Researcher: Which surface of the target does the binder cover?

Modeller: A mostly helical patch on 4a-hydroxytetrahydrobiopterin dehydratase from Paraperlucidibaca, mixing exposed hydrophobic side chains with polar and charged ones. The structures and binding changes here are all computed, not measured.

Researcher: The binder is a nanobody, numbered straight along its chain rather than by an antibody scheme.

Target: MNTLWPQWQTRDDGLHIAMGFANFDAVQGFVTELMAWAQRNDHHPEVSFGYAQATVRWFSHDAGAITERDQRAARATQQLMTTWGATVS

Starting binder: QVQLVESGGGLVRTGGSLRLSCAASGSTFRIFAWKWYRQAPGLQREWIATINYRGSTFYASSVEGRFTGSRENEETVYLYLNNLEPEDTAVYYCEVILGPDFESYWGQGTQVTVSS

Predicted complex (target, then binder):
């Protein structure tokens, strides 16, 4: 079951989620794996992160809208969040 | 390719303990993470624990300090449930994530019931 969490925010510029981590090692693991996923799937997010938090935005610039690619990417983001113990903010 | 079987659920009193296990069979190459979830009636499935490929463990705040995950070997993990409360009553699920594309496999779940 890969339903998007209700904490994803749909905005004009994409699907947004914010999260916290236990430490920077978890942030680094999450961001590293998210970038690897993005490159393999040729779909790339906007990512902001700090010492123990991150935000992710998915948007399909070629379509000017949120598409199925963004939904798929959001589900992958959720998998990585639980893999690195991230909690929604 | 991968089949998961959870076991160890049952009926226990408040304050009791259980050990859940998740056994994987089939192709288990490149397990990326072992995850535990639970689902109480009428609620959404809740992530509660992870053991990832680096051996790091993470717990949801609702269970931290009471639940402990450990890996027995490449095919079996345990979740130790201690100081159980009635609100821990749920079906507990194991999920295995393979490879970098996050291929996901789930067991059928094991029921945990905590009585007052």
């Amino acid at each position: 079951m890969n339903t998007l969490w209700p904490q994803w925010q749909t905005r004009d510029d994409g699907l947004h989620i914010a999260m916290g981590f236990a430490n920077f090692d978890a942030v680094q693991g999450f961001v590293t794996e998210l970038m690897a996923w993005a490159q393999r799937n040729d779909h790339h997010p906007e990512v902001s992160f700090g010492y123990a938090q991150a935000t992710v935005r998915w948007f399909s610039h070629d379509a000017g809208a949120i598409t199925e690619r963004d939904q798929r990417a959001a589900r992958a983001t959720q998998q990585l969040m639980t893999t690195w113990g991230a909690t929604v903010s | 390719q991968v089949q998961l079987v959870e076991s160890g659920g049952g009926l226990v009193r408040t304050g009791g303990s259980l050990r859940l296990s998740c056994a994987a069979s089939g192709s288990t190459f490149r397990i990326f993470a072992w995850k535990w979830y639970r689902q109480a009636p009428g609620l959404q499935r809740e992530w509660i624990a992870t053991i990832n490929y680096r051996g790091s463990t993470f717990y949801a705040s609702s269970v931290e300090g009471r639940f402990t995950g450990s890996r027995e070997n490449e095919e079996t993990v345990y979740l130790y449930l201690n100081n159980l409360e009635p609100e821990d009553t749920a079906v507990y699920y194991c999920e295995v994530i393979l490879g970098p594309d996050f291929e996901s496999y789930w067991g059928q779940g094991t029921q945990v019931t905590v009585s007052s």

Take F58Q. The binder's F58, in CDR2, rests against the target's A26, W84 and G85. By your best estimate, does the swap strengthen, weaken or preserve binding?

Modeller: Weakens it greatly, by this estimate. The mutant has no reliable docking position, so there are no new contacts to describe. Glutamine probably cannot replace a flat, nonpolar ring on that hydrophobic patch.

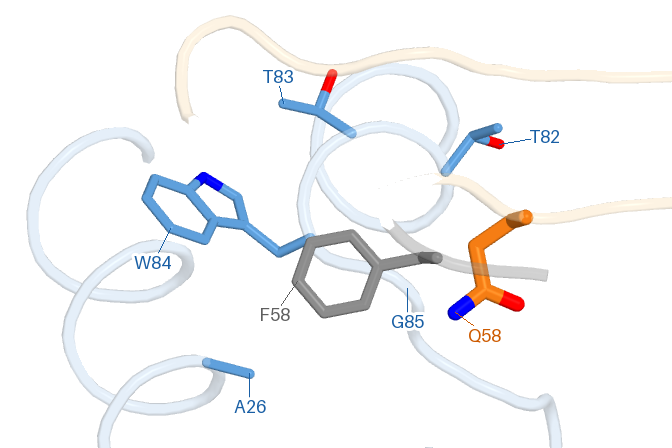
F58Q near the target's A26, W84 and G85, with the old side chain gray, the new one orange and target residues blue. Only one of the repeated predictions is pictured each time, with dashes for its possible hydrogen bonds; the description keeps to bonds found in a majority of the models.

Researcher: Assume N52Y and P100Q go in together. N52, in CDR2, hydrogen bonds to the backbone of target T83. P100, in CDR3, lies against target R40 and bonds to it through its own backbone. Is binding predicted to drop?

Modeller: Yes, it is predicted to drop sharply, and the placement becomes uncertain. Losing proline could loosen CDR3, while tyrosine changes the reach of a short polar contact. Their effects cannot be separated here.

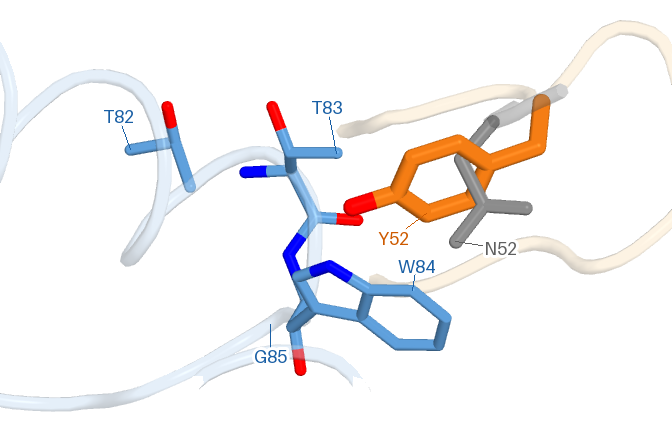
N52Y laid onto the earlier design's pose, beside target T83 and W84.

Researcher: What would you expect from F32V with K35R? In CDR1, F32 touches target E33, L80 and T83, while K35 hydrogen bonds to target Q79, T82 and T83.

Modeller: Probably much weaker binding, with no convincing pose. Arginine keeps the charge, but its broad tip may not fit a network arranged around lysine's compact amine. Valine also removes contact surface, so either could be responsible.

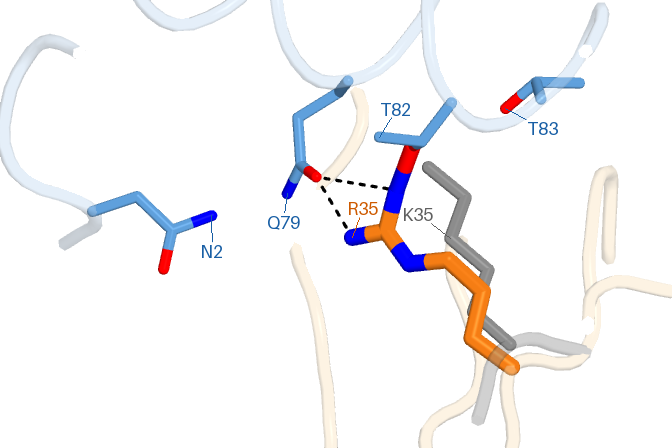
K35R beside target Q79, T82 and T83.

Researcher: Tighter or looser after Y53S with F58Q? Y53, in CDR2, hydrogen bonds to target E33 and leans on W84, which F58 also covers along with A26 and G85.

Modeller: Far looser, in the prediction, and the binder has no clear placement. Two aromatic partners of W84 go at once. F58Q alone already does this much damage, so we learn little about Y53.

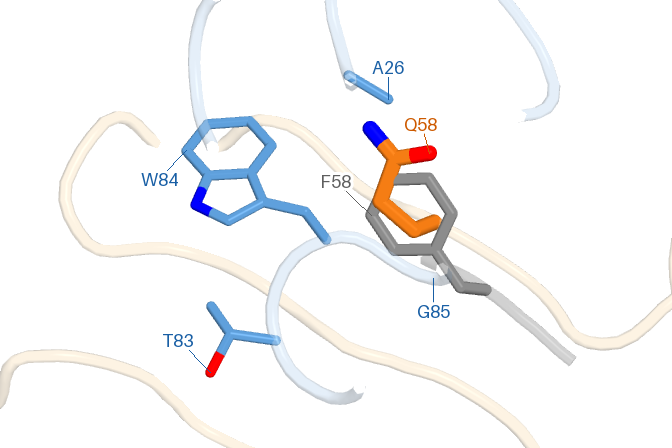
F58Q, from the double mutant, near target A26, W84 and G85.

Researcher: What verdict would you give F58E, again replacing the ring on target A26, W84 and G85?

Modeller: Very unfavourable; predicted binding falls steeply and no dependable pose emerges. A carboxylate is costly to strip of water, and this patch offers no positive partner, which likely explains it.

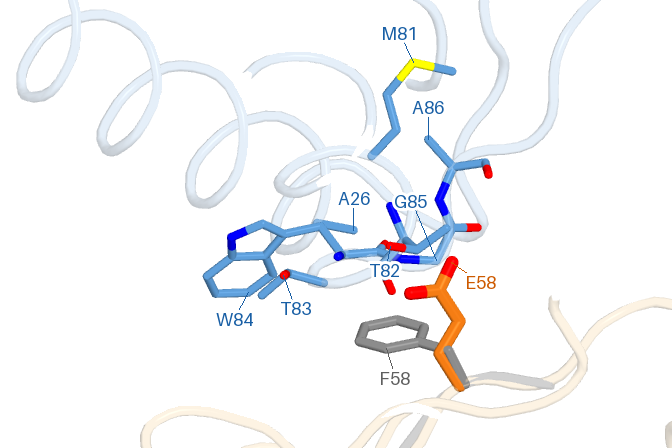
F58E laid onto the earlier design's pose, near target A26, W84 and G85.

Researcher: Does T50Q with D101V hurt binding? T50, in CDR2, hydrogen bonds to the backbone of target T82 and sits against T83. D101, in CDR3, forms a salt bridge with target R40.

Modeller: Yes, badly, according to the model, which cannot place the mutant with confidence. Glutamine may be too long for threonine's close contact, and valine cannot pair with a charge. Neither swap is isolated.

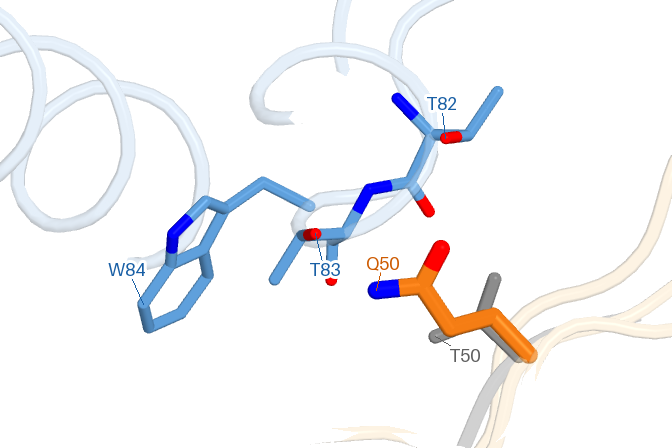
T50Q laid onto the earlier design's pose, beside target T82 and T83.

Researcher: S104, in CDR3, only grazes target Q79. Does S104H strengthen, weaken or preserve binding?

Modeller: Weakens it severely, by this estimate, leaving no trustworthy pose. So faint an original contact does not explain the loss. The starting design remains the working design.

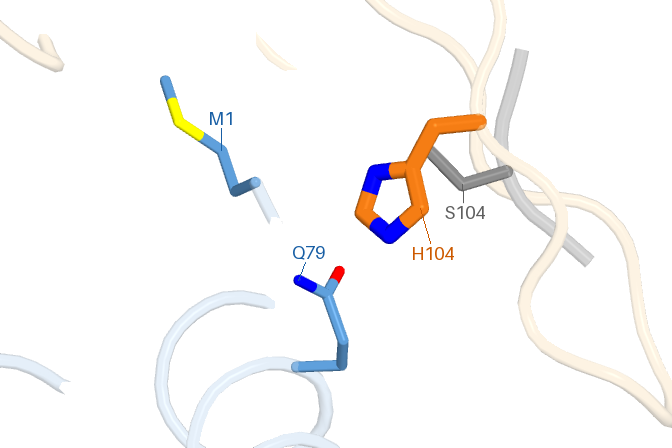
S104H near target M1 and Q79.

Researcher: Suppose we introduce F102L. This CDR3 ring nestles against target W37, A76, Q79 and L80. Is binding predicted to drop?

Modeller: No, it is predicted to rise. Leucine keeps W37, A76 and L80 but lets go of Q79. Elsewhere, binder A33 now touches target T83, and binder F32 leaves L80. A smaller hydrophobic side chain may let the binder settle more comfortably against the helices. F102L joins the working design.

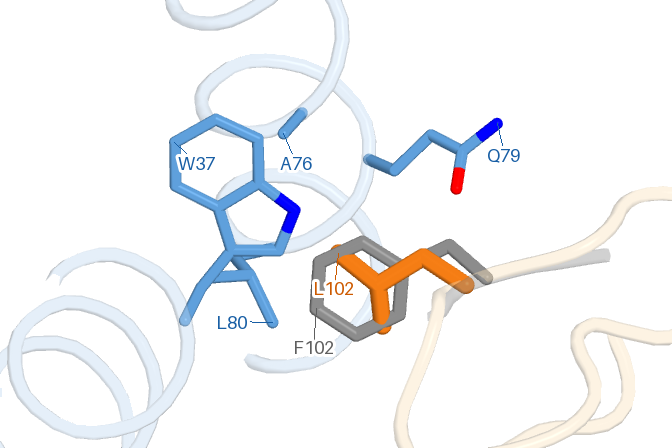
F102L among target W37, A76, Q79 and L80.

Researcher: What would you expect S56D to do, if anything? S56 is in CDR2 and has no consistent contact with the target.

Modeller: Probably weaken binding a great deal. Aspartate just brushes target W84. Binder N52 gains packing on target T83, but binder A33 loses its contact there, and K35 loses both its packing and its hydrogen bond to T83. The added charge seems to disturb the central contacts indirectly.

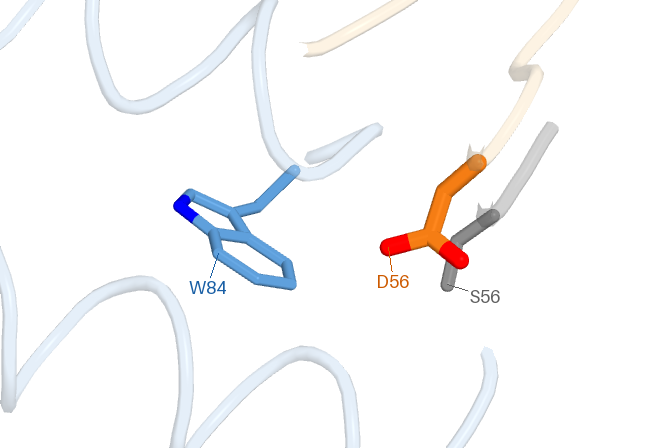
S56D near target W84.

Researcher: Tighter or looser after F32Y, F58Y and D101W? Binder F32 now touches target E33, F58 covers A26, W84 and G85, and D101 pairs with R40.

Modeller: Much looser, as modelled, with no settled pose. The tyrosines each add only a hydroxyl, though burying one can be costly, and tryptophan replaces a salt bridge with bulk. Any of the three could contribute.

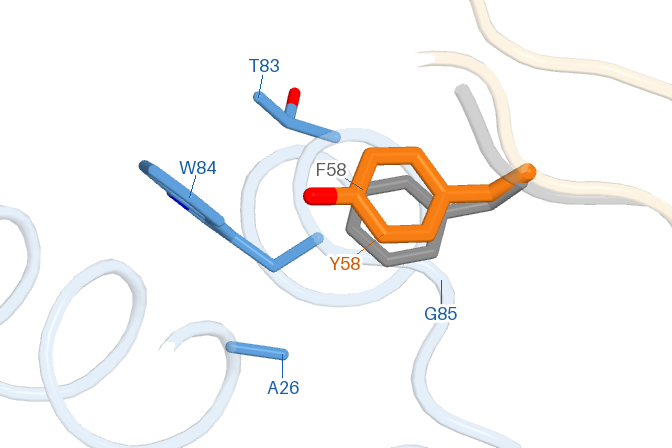
F58Y laid onto the earlier design's pose, near target A26, W84 and G85.

Researcher: Your verdict on T50H, replacing the threonine that bonds to target T82's backbone and touches T83?

Modeller: Strongly unfavourable; predicted binding goes down and the docking is unresolved. Histidine can form hydrogen bonds, but its ring is probably too large to make this one so close to the helix.

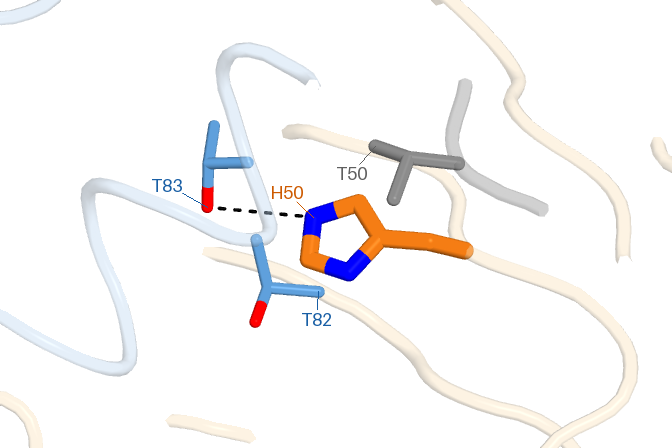
T50H beside target T82 and T83.

Researcher: Does F32W with L102I hurt? F32 lies against target E33, and L102 against W37, A76 and L80.

Modeller: Yes, the predicted loss is large, and no pose is credible. Tryptophan adds bulk, while isoleucine moves a branch closer to the backbone. Either might upset the fit.

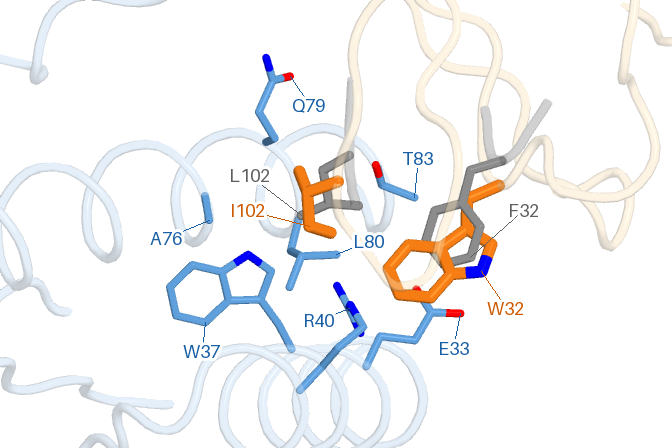
L102I and F32W near target E33, W37, A76 and L80.

Researcher: I97, in CDR3, makes only glancing contact with target Q79. Does I97T strengthen, weaken or preserve binding?

Modeller: Strengthens it, by this estimate. Threonine also hardly touches Q79, and binder D101 loses its salt bridge to target R40, so the contacts do not explain the gain. A smaller, polar residue may simply suit the spot beside glutamine. The working design takes I97T.

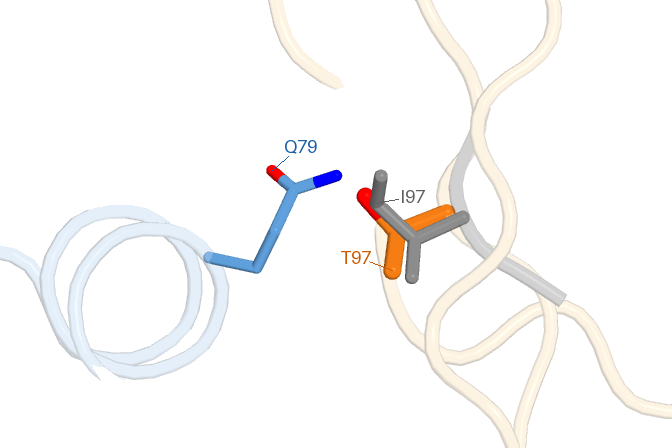
I97T beside target Q79.

Researcher: Assume F32R, N52Y and S104Y together. F32 touches target E33. N52 bonds to T83's backbone and now packs against W84, and S104 now hydrogen bonds to Q79. Is a drop predicted?

Modeller: No, binding is predicted to stay about level, although the pose shifts. R32 finds no lasting contact, despite the acidic E33 on the target. Y52 hydrogen bonds to E33 and rests on T83 and W84. Y104 bonds to target N2 and lies against N2 and Q79. Binder T97 gains a hydrogen bond to Q79, and D101 regains R40. Gains and losses may cancel, and tyrosine at 52 can evidently fit in this setting. The working design is unchanged.

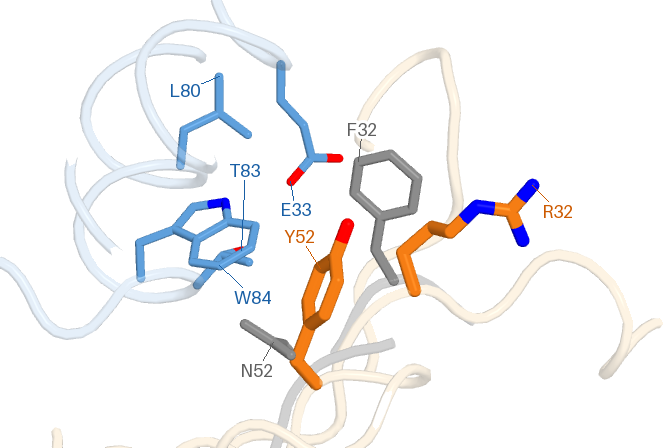
N52Y and F32R near target E33, T83 and W84.

Researcher: What would you expect from F29S with F32E? Both are in CDR1, where F29 makes no regular target contact and F32 touches target E33.

Modeller: Probably stronger binding. S29 stays clear of the target, and E32 sits near target E33, where like charges would normally repel. Binder E95 picks up a hydrogen bond to target Q79. That may help, as might a change in loop shape, but neither swap can take the credit alone. Both are carried forward.

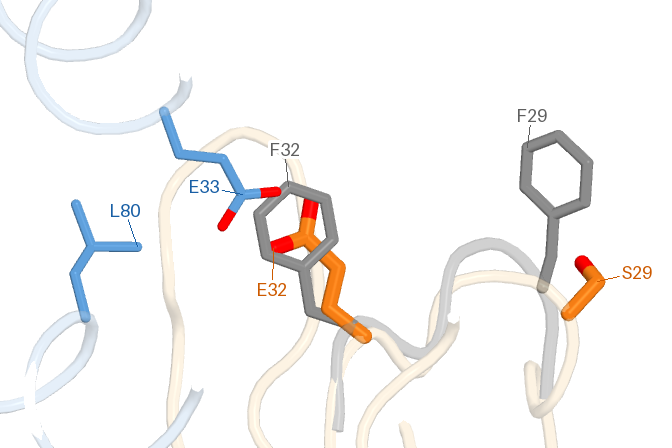
F32E and F29S, with target E33 and L80.

Researcher: Tighter or looser after R30S in CDR1, with G99F and E103D in CDR3? None of the old residues holds a persistent contact with the target.

Modeller: Tighter, in the prediction. F99 skims target E33, while S30 and D103 make no stable contact. Binder E32 now packs against target E33 and T83 and hydrogen bonds to T83, though binder S104 loses its bond to Q79. The swaps may act together by repositioning the loops. All three enter the working design.

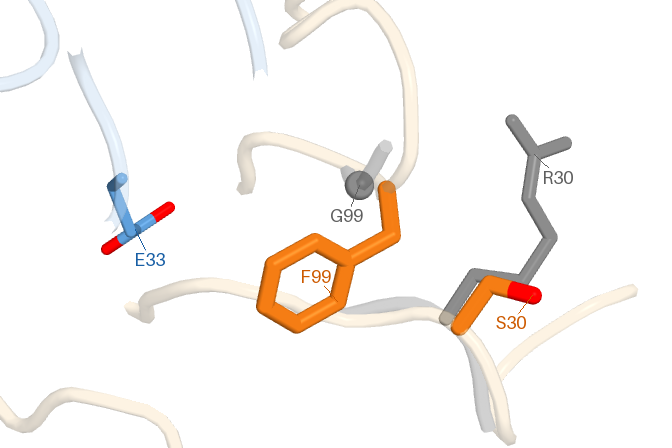
G99F and R30S, with target E33.

Researcher: What verdict for L102I alone? L102 currently rests on target W37 and L80.

Modeller: Neutral; predicted binding is essentially flat. Isoleucine keeps L80 and trades W37 for Q79, while binder D101 gains a backbone hydrogen bond with W37. Either aliphatic shape seems acceptable. That casts suspicion on F32W in the earlier pair, although the background has since changed. Leucine stays.

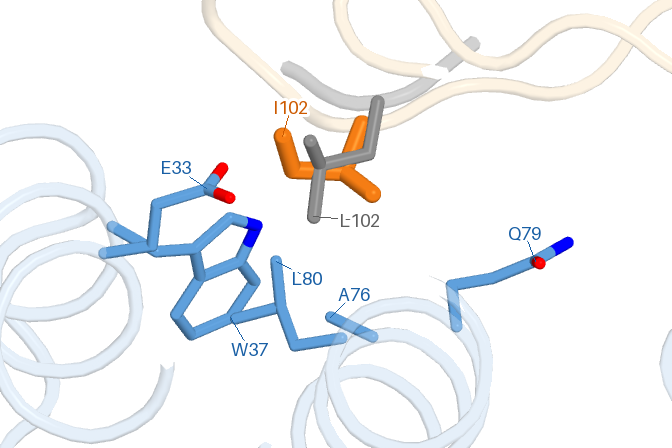
L102I among target W37, Q79 and L80.

Researcher: Does T50L hurt? T50 still bonds to target T82's backbone and touches T83.

Modeller: Yes, it is predicted to hurt greatly, with no secure placement. Leucine is bigger and has no hydroxyl. Together with histidine and, less cleanly, glutamine, it suggests this position needs a small hydrogen bonding side chain.

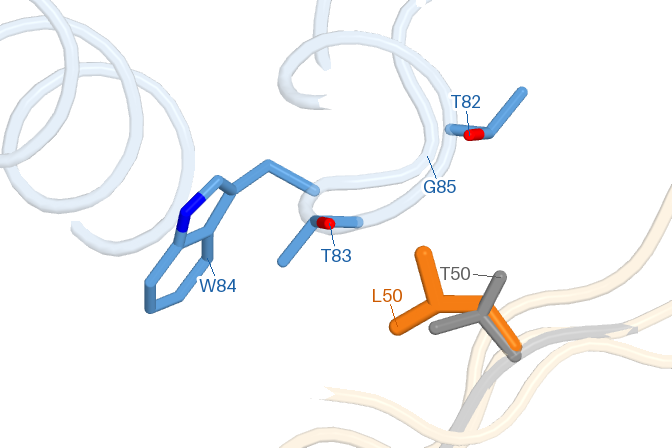
T50L laid onto the earlier design's pose, beside target T82 and T83.

Researcher: Which design comes out best overall?

Modeller: The working design, carrying F29S, R30S, F32E, I97T, G99F, F102L and E103D. It is predicted to bind far better than the start, with a confidently modelled interface.

Final binder: QVQLVESGGGLVRTGGSLRLSCAASGSTSSIEAWKWYRQAPGLQREWIATINYRGSTFYASSVEGRFTGSRENEETVYLYLNNLEPEDTAVYYCEVTLFPDLDSYWGQGTQVTVSS

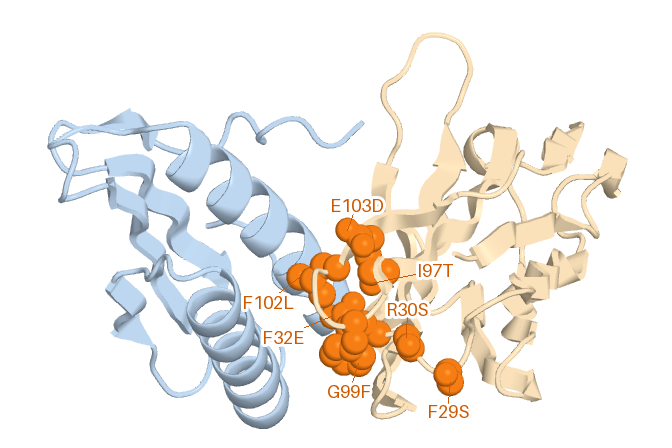
The final complex, with the target pale blue, the binder pale orange and side chains that differ from the start as orange spheres.

Researcher: So what does this target want from a binder?

Modeller: The predictions favor a close polar fit around target Q79, T82 and T83, flanked by hydrophobic contacts. Binder K35 bonds to all three, T50 and N52 reach the target backbone, and E95 bonds to Q79. On one flank, phenylalanine at binder 58 covers target A26, W84 and G85, with W47, Y53 and R54 packing nearby. On the other, leucine or isoleucine at 102 suits the patch around target L80. Binder P100 and D101 hold target R40, though that salt bridge comes and goes.

They also favor threonine over isoleucine at 97 and accept glutamate at 32, which ends up bonded to target T83. They argue against larger residues at 50, glutamine or glutamate at 58, aspartate at 56 and histidine at 104. Positions with little direct contact can still shift predicted binding considerably, so they deserve the same care as the core.